The target is a VOC domain-containing protein with this sequence: MLSSAPVFSSYSVNSLNEAKTFYQQVLGLSVTESPEPMGVLQLQLTGGHNIIIYPKKNHVPATFTVLNFKVKDVEATVDALAAKGVVFEHYTGEIQTDAKGIMRGNGPVIAWFKDPAGNILSVIQE

The starting binder is an antibody Fv: VH: QVQLQESGPGLVKPSETLSLTCTVSGFSIIGYHLHWVRQAPGKGLEWLGVIKYNGKTDYNTPFTSRLTISVDTSKNQFSLKLSSVTAADTAVYYCARFEFLILDHWGQGTLVTVSS VL: EIVLTQSPDFQSVTPKEKVTITCRASQSVEENLHWYQQKPDQSPKLLIKHASLLNSGIPSRFSGSGSGTDFTLTINSLEAEDAATYYCQQTNSLPFTFGQGTKLEIK

Modelled complex:
Amino acid sequence: MLSSAPVFSSYSVNSLNEAKTFYQQVLGLSVTESPEPMGVLQLQLTGGHNIIIYPKKNHVPATFTVLNFKVKDVEATVDALAAKGVVFEHYTGEIQTDAKGIMRGNGPVIAWFKDPAGNILSVIQE
Amino acid sequence: QVQLQESGPGLVKPSETLSLTCTVSGFSIIGYHLHWVRQAPGKGLEWLGVIKYNGKTDYNTPFTSRLTISVDTSKNQFSLKLSSVTAADTAVYYCARFEFLILDHWGQGTLVTVSS
Amino acid sequence: EIVLTQSPDFQSVTPKEKVTITCRASQSVEENLHWYQQKPDQSPKLLIKHASLLNSGIPSRFSGSGSGTDFTLTINSLEAEDAATYYCQQTNSLPFTFGQGTKLEIK
């Protein structure tokens, strides 16, 4: 039965080495690299959640958020990541972000950024 | 493709102000830290300062009284002004972008000579 | 301010030999130490990022190691085009600093 099956999520990148640098060094995540038979990255996330990142020569990033980090303080998290050179997305119109890229208003406080492959990630208020 | 290009006068008189502009293409400067680095002829690389993503600046200690870095988001440019120059300020000046803990793209550099 | 001291300042080397360049930081920079190659009249080119991670497009004969205060750049089998000046650089804290450089020449 699928309801009791262990699960993981996955998405692709165009360079495993660039992805490893970003997730490990910039985001500070625990990353395990598997060399065999196709190398992948496994992100060791809080709560036992598993993300598998795999290389794809013809990678095209999705137009939606692939990973959301629930954080206690979005602005503090944005400031810390921006200090490391993470560039947050800025939107106007229906989705409107402030000068830091933080959206406030209808719904939870949230900010979006991209990994080196163009995949969209977020930090969102608990 | 990401490109940075320095421009400005190649010759500046002593005691005057050195003024350079970095024009960027292939990305918007909004949200980036933007750096200046220089290299005197035959010498090593020297970090001058940064204008950070939030508009705040940090300058290397020897330059705190003379250096101004600013940004013009409408022109996708950032600039350097170094006042009261001497011959010791003769160098190749580079602009650079900071992303993911690295200065990942540099301009080609422009030589500025300080001479009478 | 974090001072980075490279060794040696200069080395004349024979093709196909192994070359080792060291960079010592005056205080810990963790793994936020990067290596650049600079050829005459060119801007610096990133070789190694975060102490040990090879930048895209860089030949595998280049490698980096270390953390904290002691770092090493290794060229495992030197080629003629590797004649250049090499700099370490830290991004652990402002002001960012560079090592004084190591010039490699071919015998």

Every structure and binding outcome here is a computational prediction, and none comes from an experiment. Numbering runs sequentially along each chain. Binder residues carry a VH or VL label, and unlabeled residues belong to the target.

The site spans two helical stretches of the target, N17 to V26 and V78 to K84, the loop from G85 to H90, and the area around P116. In CDR-H3, VH F98 rests against K84 and G85, while VH F100 and VH L101 contact nonpolar side chains and form backbone hydrogen bonds with G85 and K84, respectively. VH I30 and VH Y32 lie along the target loop, and VH H33 and VH Y53 meet the helix before it. VL E31, VL K49, VL H50 and VL L53 face the other helix.

## Mutant 1: VL N32V

With VL N32V, the binder is predicted to bind more tightly than the starting design. Neither asparagine nor valine makes a lasting target contact at this CDR-L1 position. Elsewhere, VL L53 gains packing against E18 and VH H33 loses it against A83. Any benefit is probably indirect, and the contacts do not clearly explain it. This mutant becomes the current lead, the design on which further replacements are made.

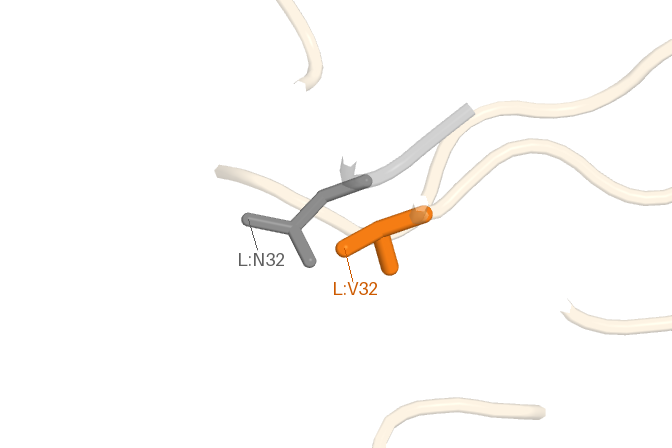
VL N32V is shown with the old side chain gray and the new one orange; target residues, blue in close-ups, are too distant to appear here. Throughout, dashed lines are the polar contacts of just the one model drawn; some don't hold up in repeat predictions, and the text doesn't count them.

## Mutant 2: VH G31F + VH Y53K

Modeling suggests that VH G31F + VH Y53K greatly loosens binding relative to the current lead. Beforehand, VH G31 in CDR-H1 grazes V86 and V87, while VH Y53 in CDR-H2 hydrogen-bonds to D79 and leans on A82. The mutant cannot be placed reliably on the target. Crowding by phenylalanine and loss of the tyrosine contacts are both plausible causes. Neither replacement is kept.

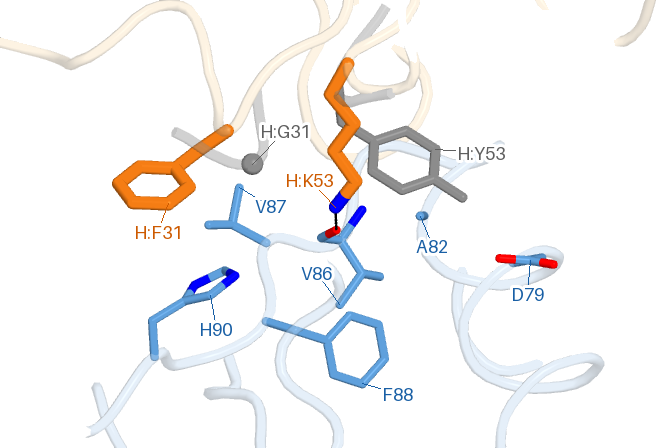
VH G31F + VH Y53K is shown with target D79, A82, V86, V87, F88 and H90.

## Mutant 3: VH Y32R + VH E99Q

For VH Y32R + VH E99Q, the forecast is little change in affinity. In CDR-H1, arginine takes over the tyrosine's packing against V87. In CDR-H3, glutamine only skims the target, as glutamate does. VL K49 gains a hydrogen bond to N17 and VH H33 regains A83, but the hydrogen bonds to D79 and G85 disappear, as does the contact between VH L101 and V26. These shifts may roughly cancel. The current lead stays.

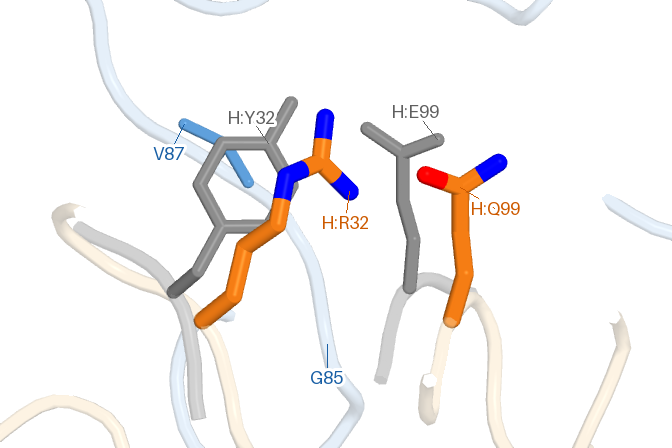
VH Y32R + VH E99Q is shown beside target G85 and V87.

## Mutant 4: VH Y32R

Following VH Y32R alone, the complex shows weaker predicted binding. Arginine again lies against V87, while VH H33 regains A83 and VL L53 loses E18. A flexible, charged side chain may cover valine less well than an aromatic ring does, even though the contact survives. The replacement is dropped.

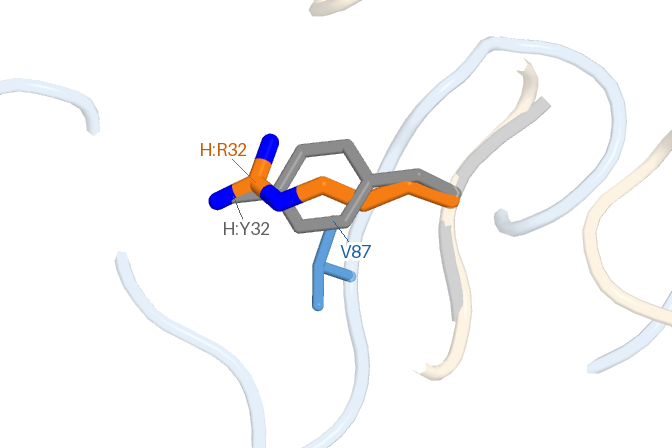
VH Y32R is shown beside target V87.

## Mutant 5: VH N54D + VH I102V

The VH N54D + VH I102V mutant is expected to bind more tightly than the current lead. Neither position, in CDR-H2 and CDR-H3 respectively, touches the target consistently before or after. The added negative charge might act at a distance, or the smaller valine might help its loop settle, but the contacts offer no explanation and the effects cannot be separated. Both replacements join the current lead.

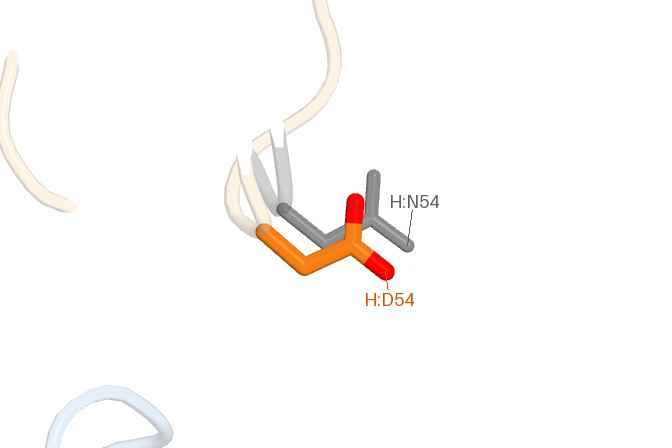
VH N54D is shown, with no target residue near enough to draw.

## Mutant 6: VH F98Q + VH L101W

The modeled complex suggests that VH F98Q + VH L101W loosens binding sharply. Glutamine only brushes G85, where phenylalanine covers K84 and G85. Tryptophan reaches T21 and V26 but gives up leucine's packing and backbone hydrogen bond with K84. VH F100 also loses V26. Removing one ring and adding a larger one nearby probably disturbs the fit of CDR-H3, and the pair is discarded.

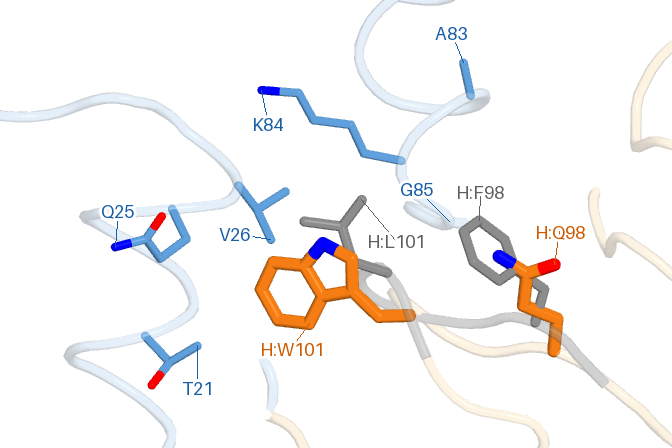
VH F98Q + VH L101W is shown with target T21, Q25, V26, A83, K84 and G85.

## Mutant 7: VH Y32M + VL K49R

VH Y32M + VL K49R is flagged for a large predicted loss of affinity. In the current lead, VH Y32 covers V87 and the framework residue VL K49 forms a salt bridge with E18. Methionine is nonpolar and arginine keeps the positive charge, yet no trustworthy bound arrangement emerges. Side-chain shape may matter at either position. The current lead is unchanged.

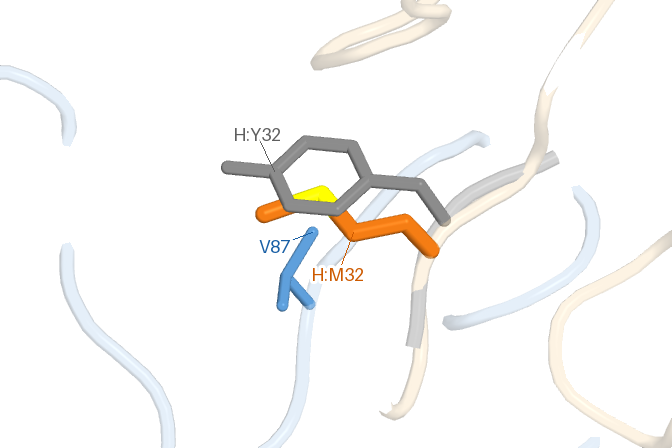
VH Y32M is shown beside target V87.

## Mutant 8: VL L53D

After VL L53D, computed binding is impaired. Leucine in CDR-L2 sits against N17, E18 and T21, whereas aspartate hardly reaches them. The likely costs are lost packing and a negative charge near E18. Leucine stays.

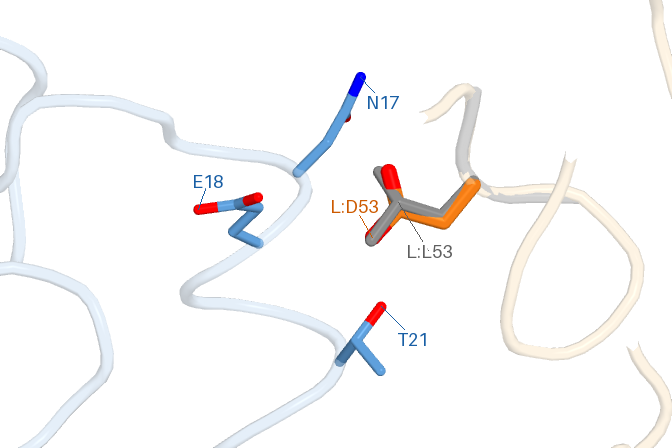
VL L53D is shown with target N17, E18 and T21.

## Mutant 9: VH E99R + VH F100Y

With VH E99R + VH F100Y, the binder is predicted to hold more loosely than the current lead. Arginine, like glutamate, has only glancing contact. VH F100 nestles among F22, V26, V86 and P116. Tyrosine keeps most of this packing and the G85 backbone bond, and adds a hydrogen bond to the K114 backbone, but loses V26. The new bond may not repay the cost of putting a hydroxyl in nonpolar surroundings, although the charge reversal next door could also be responsible. Neither is retained.

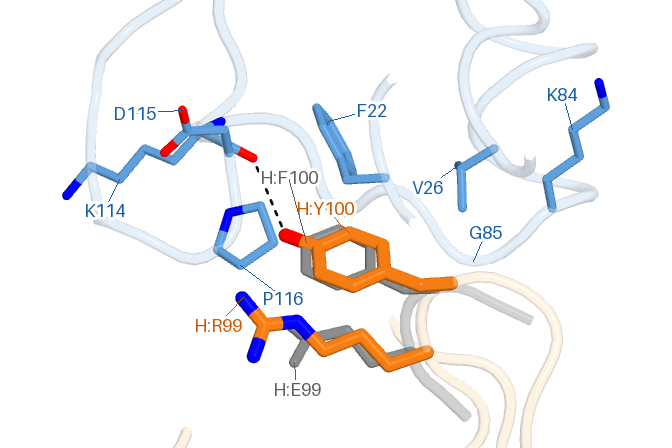
VH E99R + VH F100Y is shown with target residues including F22, V26, G85, K114 and P116.

## Mutant 10: VH Y32R + VH E99Q

The model suggests that VH Y32R + VH E99Q loosens binding now that the current lead carries VH N54D + VH I102V. Arginine still meets V87 and glutamine remains at the margin, so the contacts do not account for the decline. The same pair is roughly neutral in mutant 3, a reminder that an outcome can depend on the surrounding sequence. The pair is set aside.

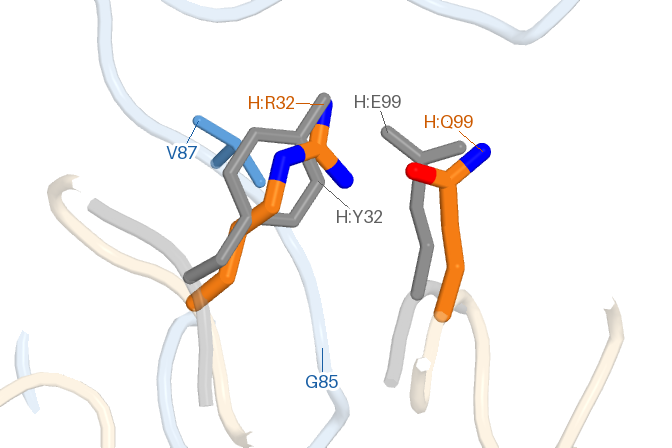
VH Y32R + VH E99Q is shown with target G85 and V87.

## Mutant 11: VH Y32R

For VH Y32R alone on this lead, the forecast is a large affinity loss. Contact with V87 persists, but VH L101 slips away from V26. In both backgrounds, arginine fares worse alone than with VH E99Q, which suggests that the glutamine partly offsets its cost. Tyrosine stays.

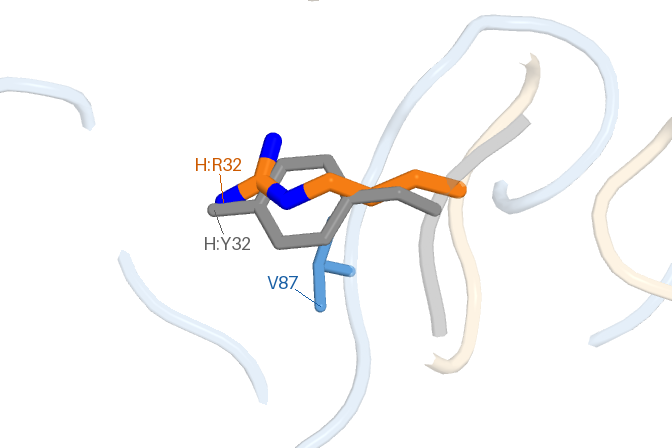
VH Y32R is shown with target V87.

## Mutant 12: VH F100Y + VH L101D

Following VH F100Y + VH L101D, modeled binding is severely impaired. Tyrosine again gains the K114 backbone bond and loses V26. Aspartate keeps leucine's contacts with K84 and adds a salt bridge to it, but also loses V26. The new polar bonds apparently cannot make up for stripping nonpolar cover from that valine. The current lead stands.

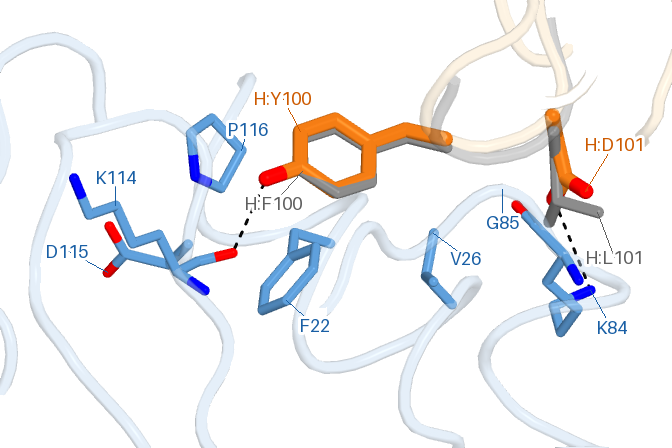
VH F100Y + VH L101D is shown with target residues including F22, V26, K84, K114 and P116.

## Mutant 13: VH F98S

The VH F98S mutant is expected to bind far more loosely than the current lead. Serine is much smaller than the ring that covers K84 and G85, and the model finds no dependable way to seat the mutant. Because this replacement comes alone, it points directly to the value of VH F98, perhaps both as a contact and as a support for CDR-H3. Phenylalanine is kept.

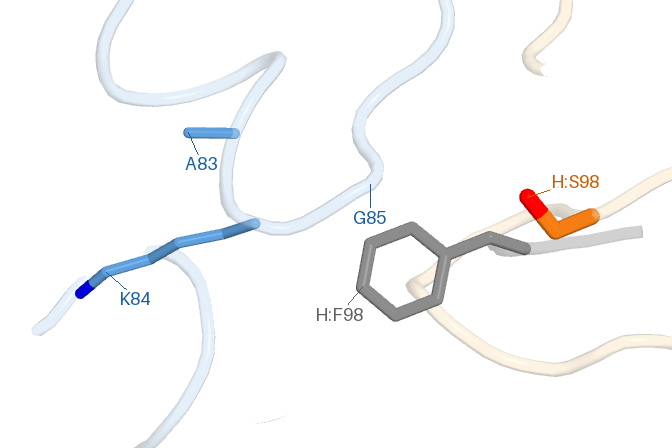
VH F98S is shown with target A83, K84 and G85.

## Mutant 14: VL E31K + VL T91S

The modeled complex suggests that VL E31K + VL T91S tightens binding. In CDR-L1, glutamate both touches Q25 and hydrogen-bonds to it, while lysine keeps only the packing. The CDR-L3 position has no persistent target contact as threonine or serine. A positive charge may suit the helix that carries E18, but no new contact confirms this, and neither replacement can take sole credit. Both enter the current lead.

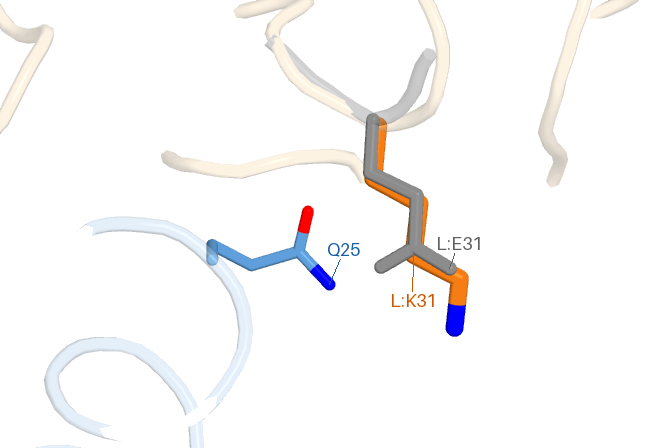
VL E31K + VL T91S is shown with target Q25.

## Mutant 15: VH Y32E + VH Y53E

VH Y32E + VH Y53E is flagged for a steep drop in predicted affinity. In the current lead, VH Y53 lies against V78, A82 and K100 and hydrogen-bonds to D79. Glutamate there keeps only A82 and brings its negative charge close to D79, probably causing repulsion. The other glutamate still touches V87 but offers it less nonpolar surface. Elsewhere, VH F100 gains a backbone bond with K84 and VL L53 loses T21. The pair is rejected.

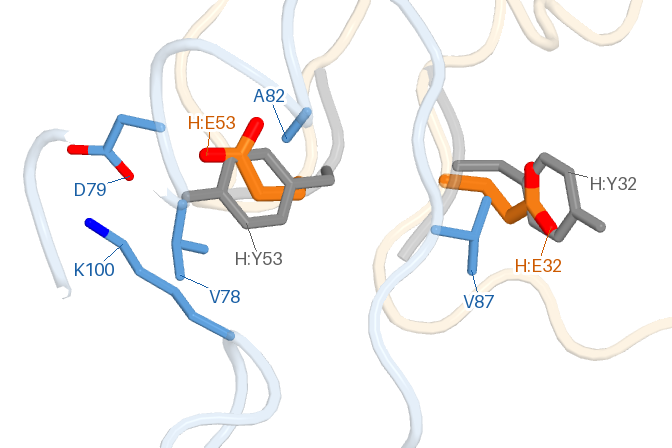
VH Y32E + VH Y53E is shown with target V78, D79, A82, V87 and K100.

## The resulting design

The best design overall is mutant 14, which carries VH N54D + VH I102V + VL E31K + VL N32V + VL T91S. It is predicted to bind far better than the start, and its interface is modeled with confidence.

Its sequence is: VH: QVQLQESGPGLVKPSETLSLTCTVSGFSIIGYHLHWVRQAPGKGLEWLGVIKYDGKTDYNTPFTSRLTISVDTSKNQFSLKLSSVTAADTAVYYCARFEFLVLDHWGQGTLVTVSS VL: EIVLTQSPDFQSVTPKEKVTITCRASQSVEKVLHWYQQKPDQSPKLLIKHASLLNSGIPSRFSGSGSGTDFTLTINSLEAEDAATYYCQQSNSLPFTFGQGTKLEIK

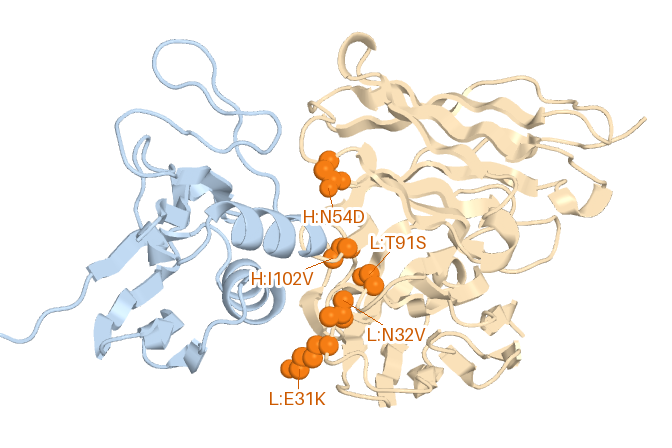
The whole final complex is shown with the target pale blue, the binder pale orange and the side chains that differ from the start as orange spheres.

## What this target wants

The predictions favor a nonpolar CDR-H3 core: phenylalanine at VH 98 over K84 and G85, phenylalanine at VH 100 among F22, V26, V86 and P116, and leucine at VH 101 against V26 and K84, with the backbone hydrogen bonds intact. Around it, they favor tyrosine at VH 32 on V87, tyrosine at VH 53 beside D79, lysine at VL 49 opposite E18, and leucine at VL 53 along the same helix. Single replacements support VH Y32, VH F98 and VL L53, while the other preferences rest on pairs.

The predicted gains come from the rim, as with the pair containing VL E31K, and from positions without lasting target contact. The models argue against shrinking VH F98, placing charges at VH 32, bringing acidic side chains close to D79 or E18, and trading the packing around V26 for extra polar bonds.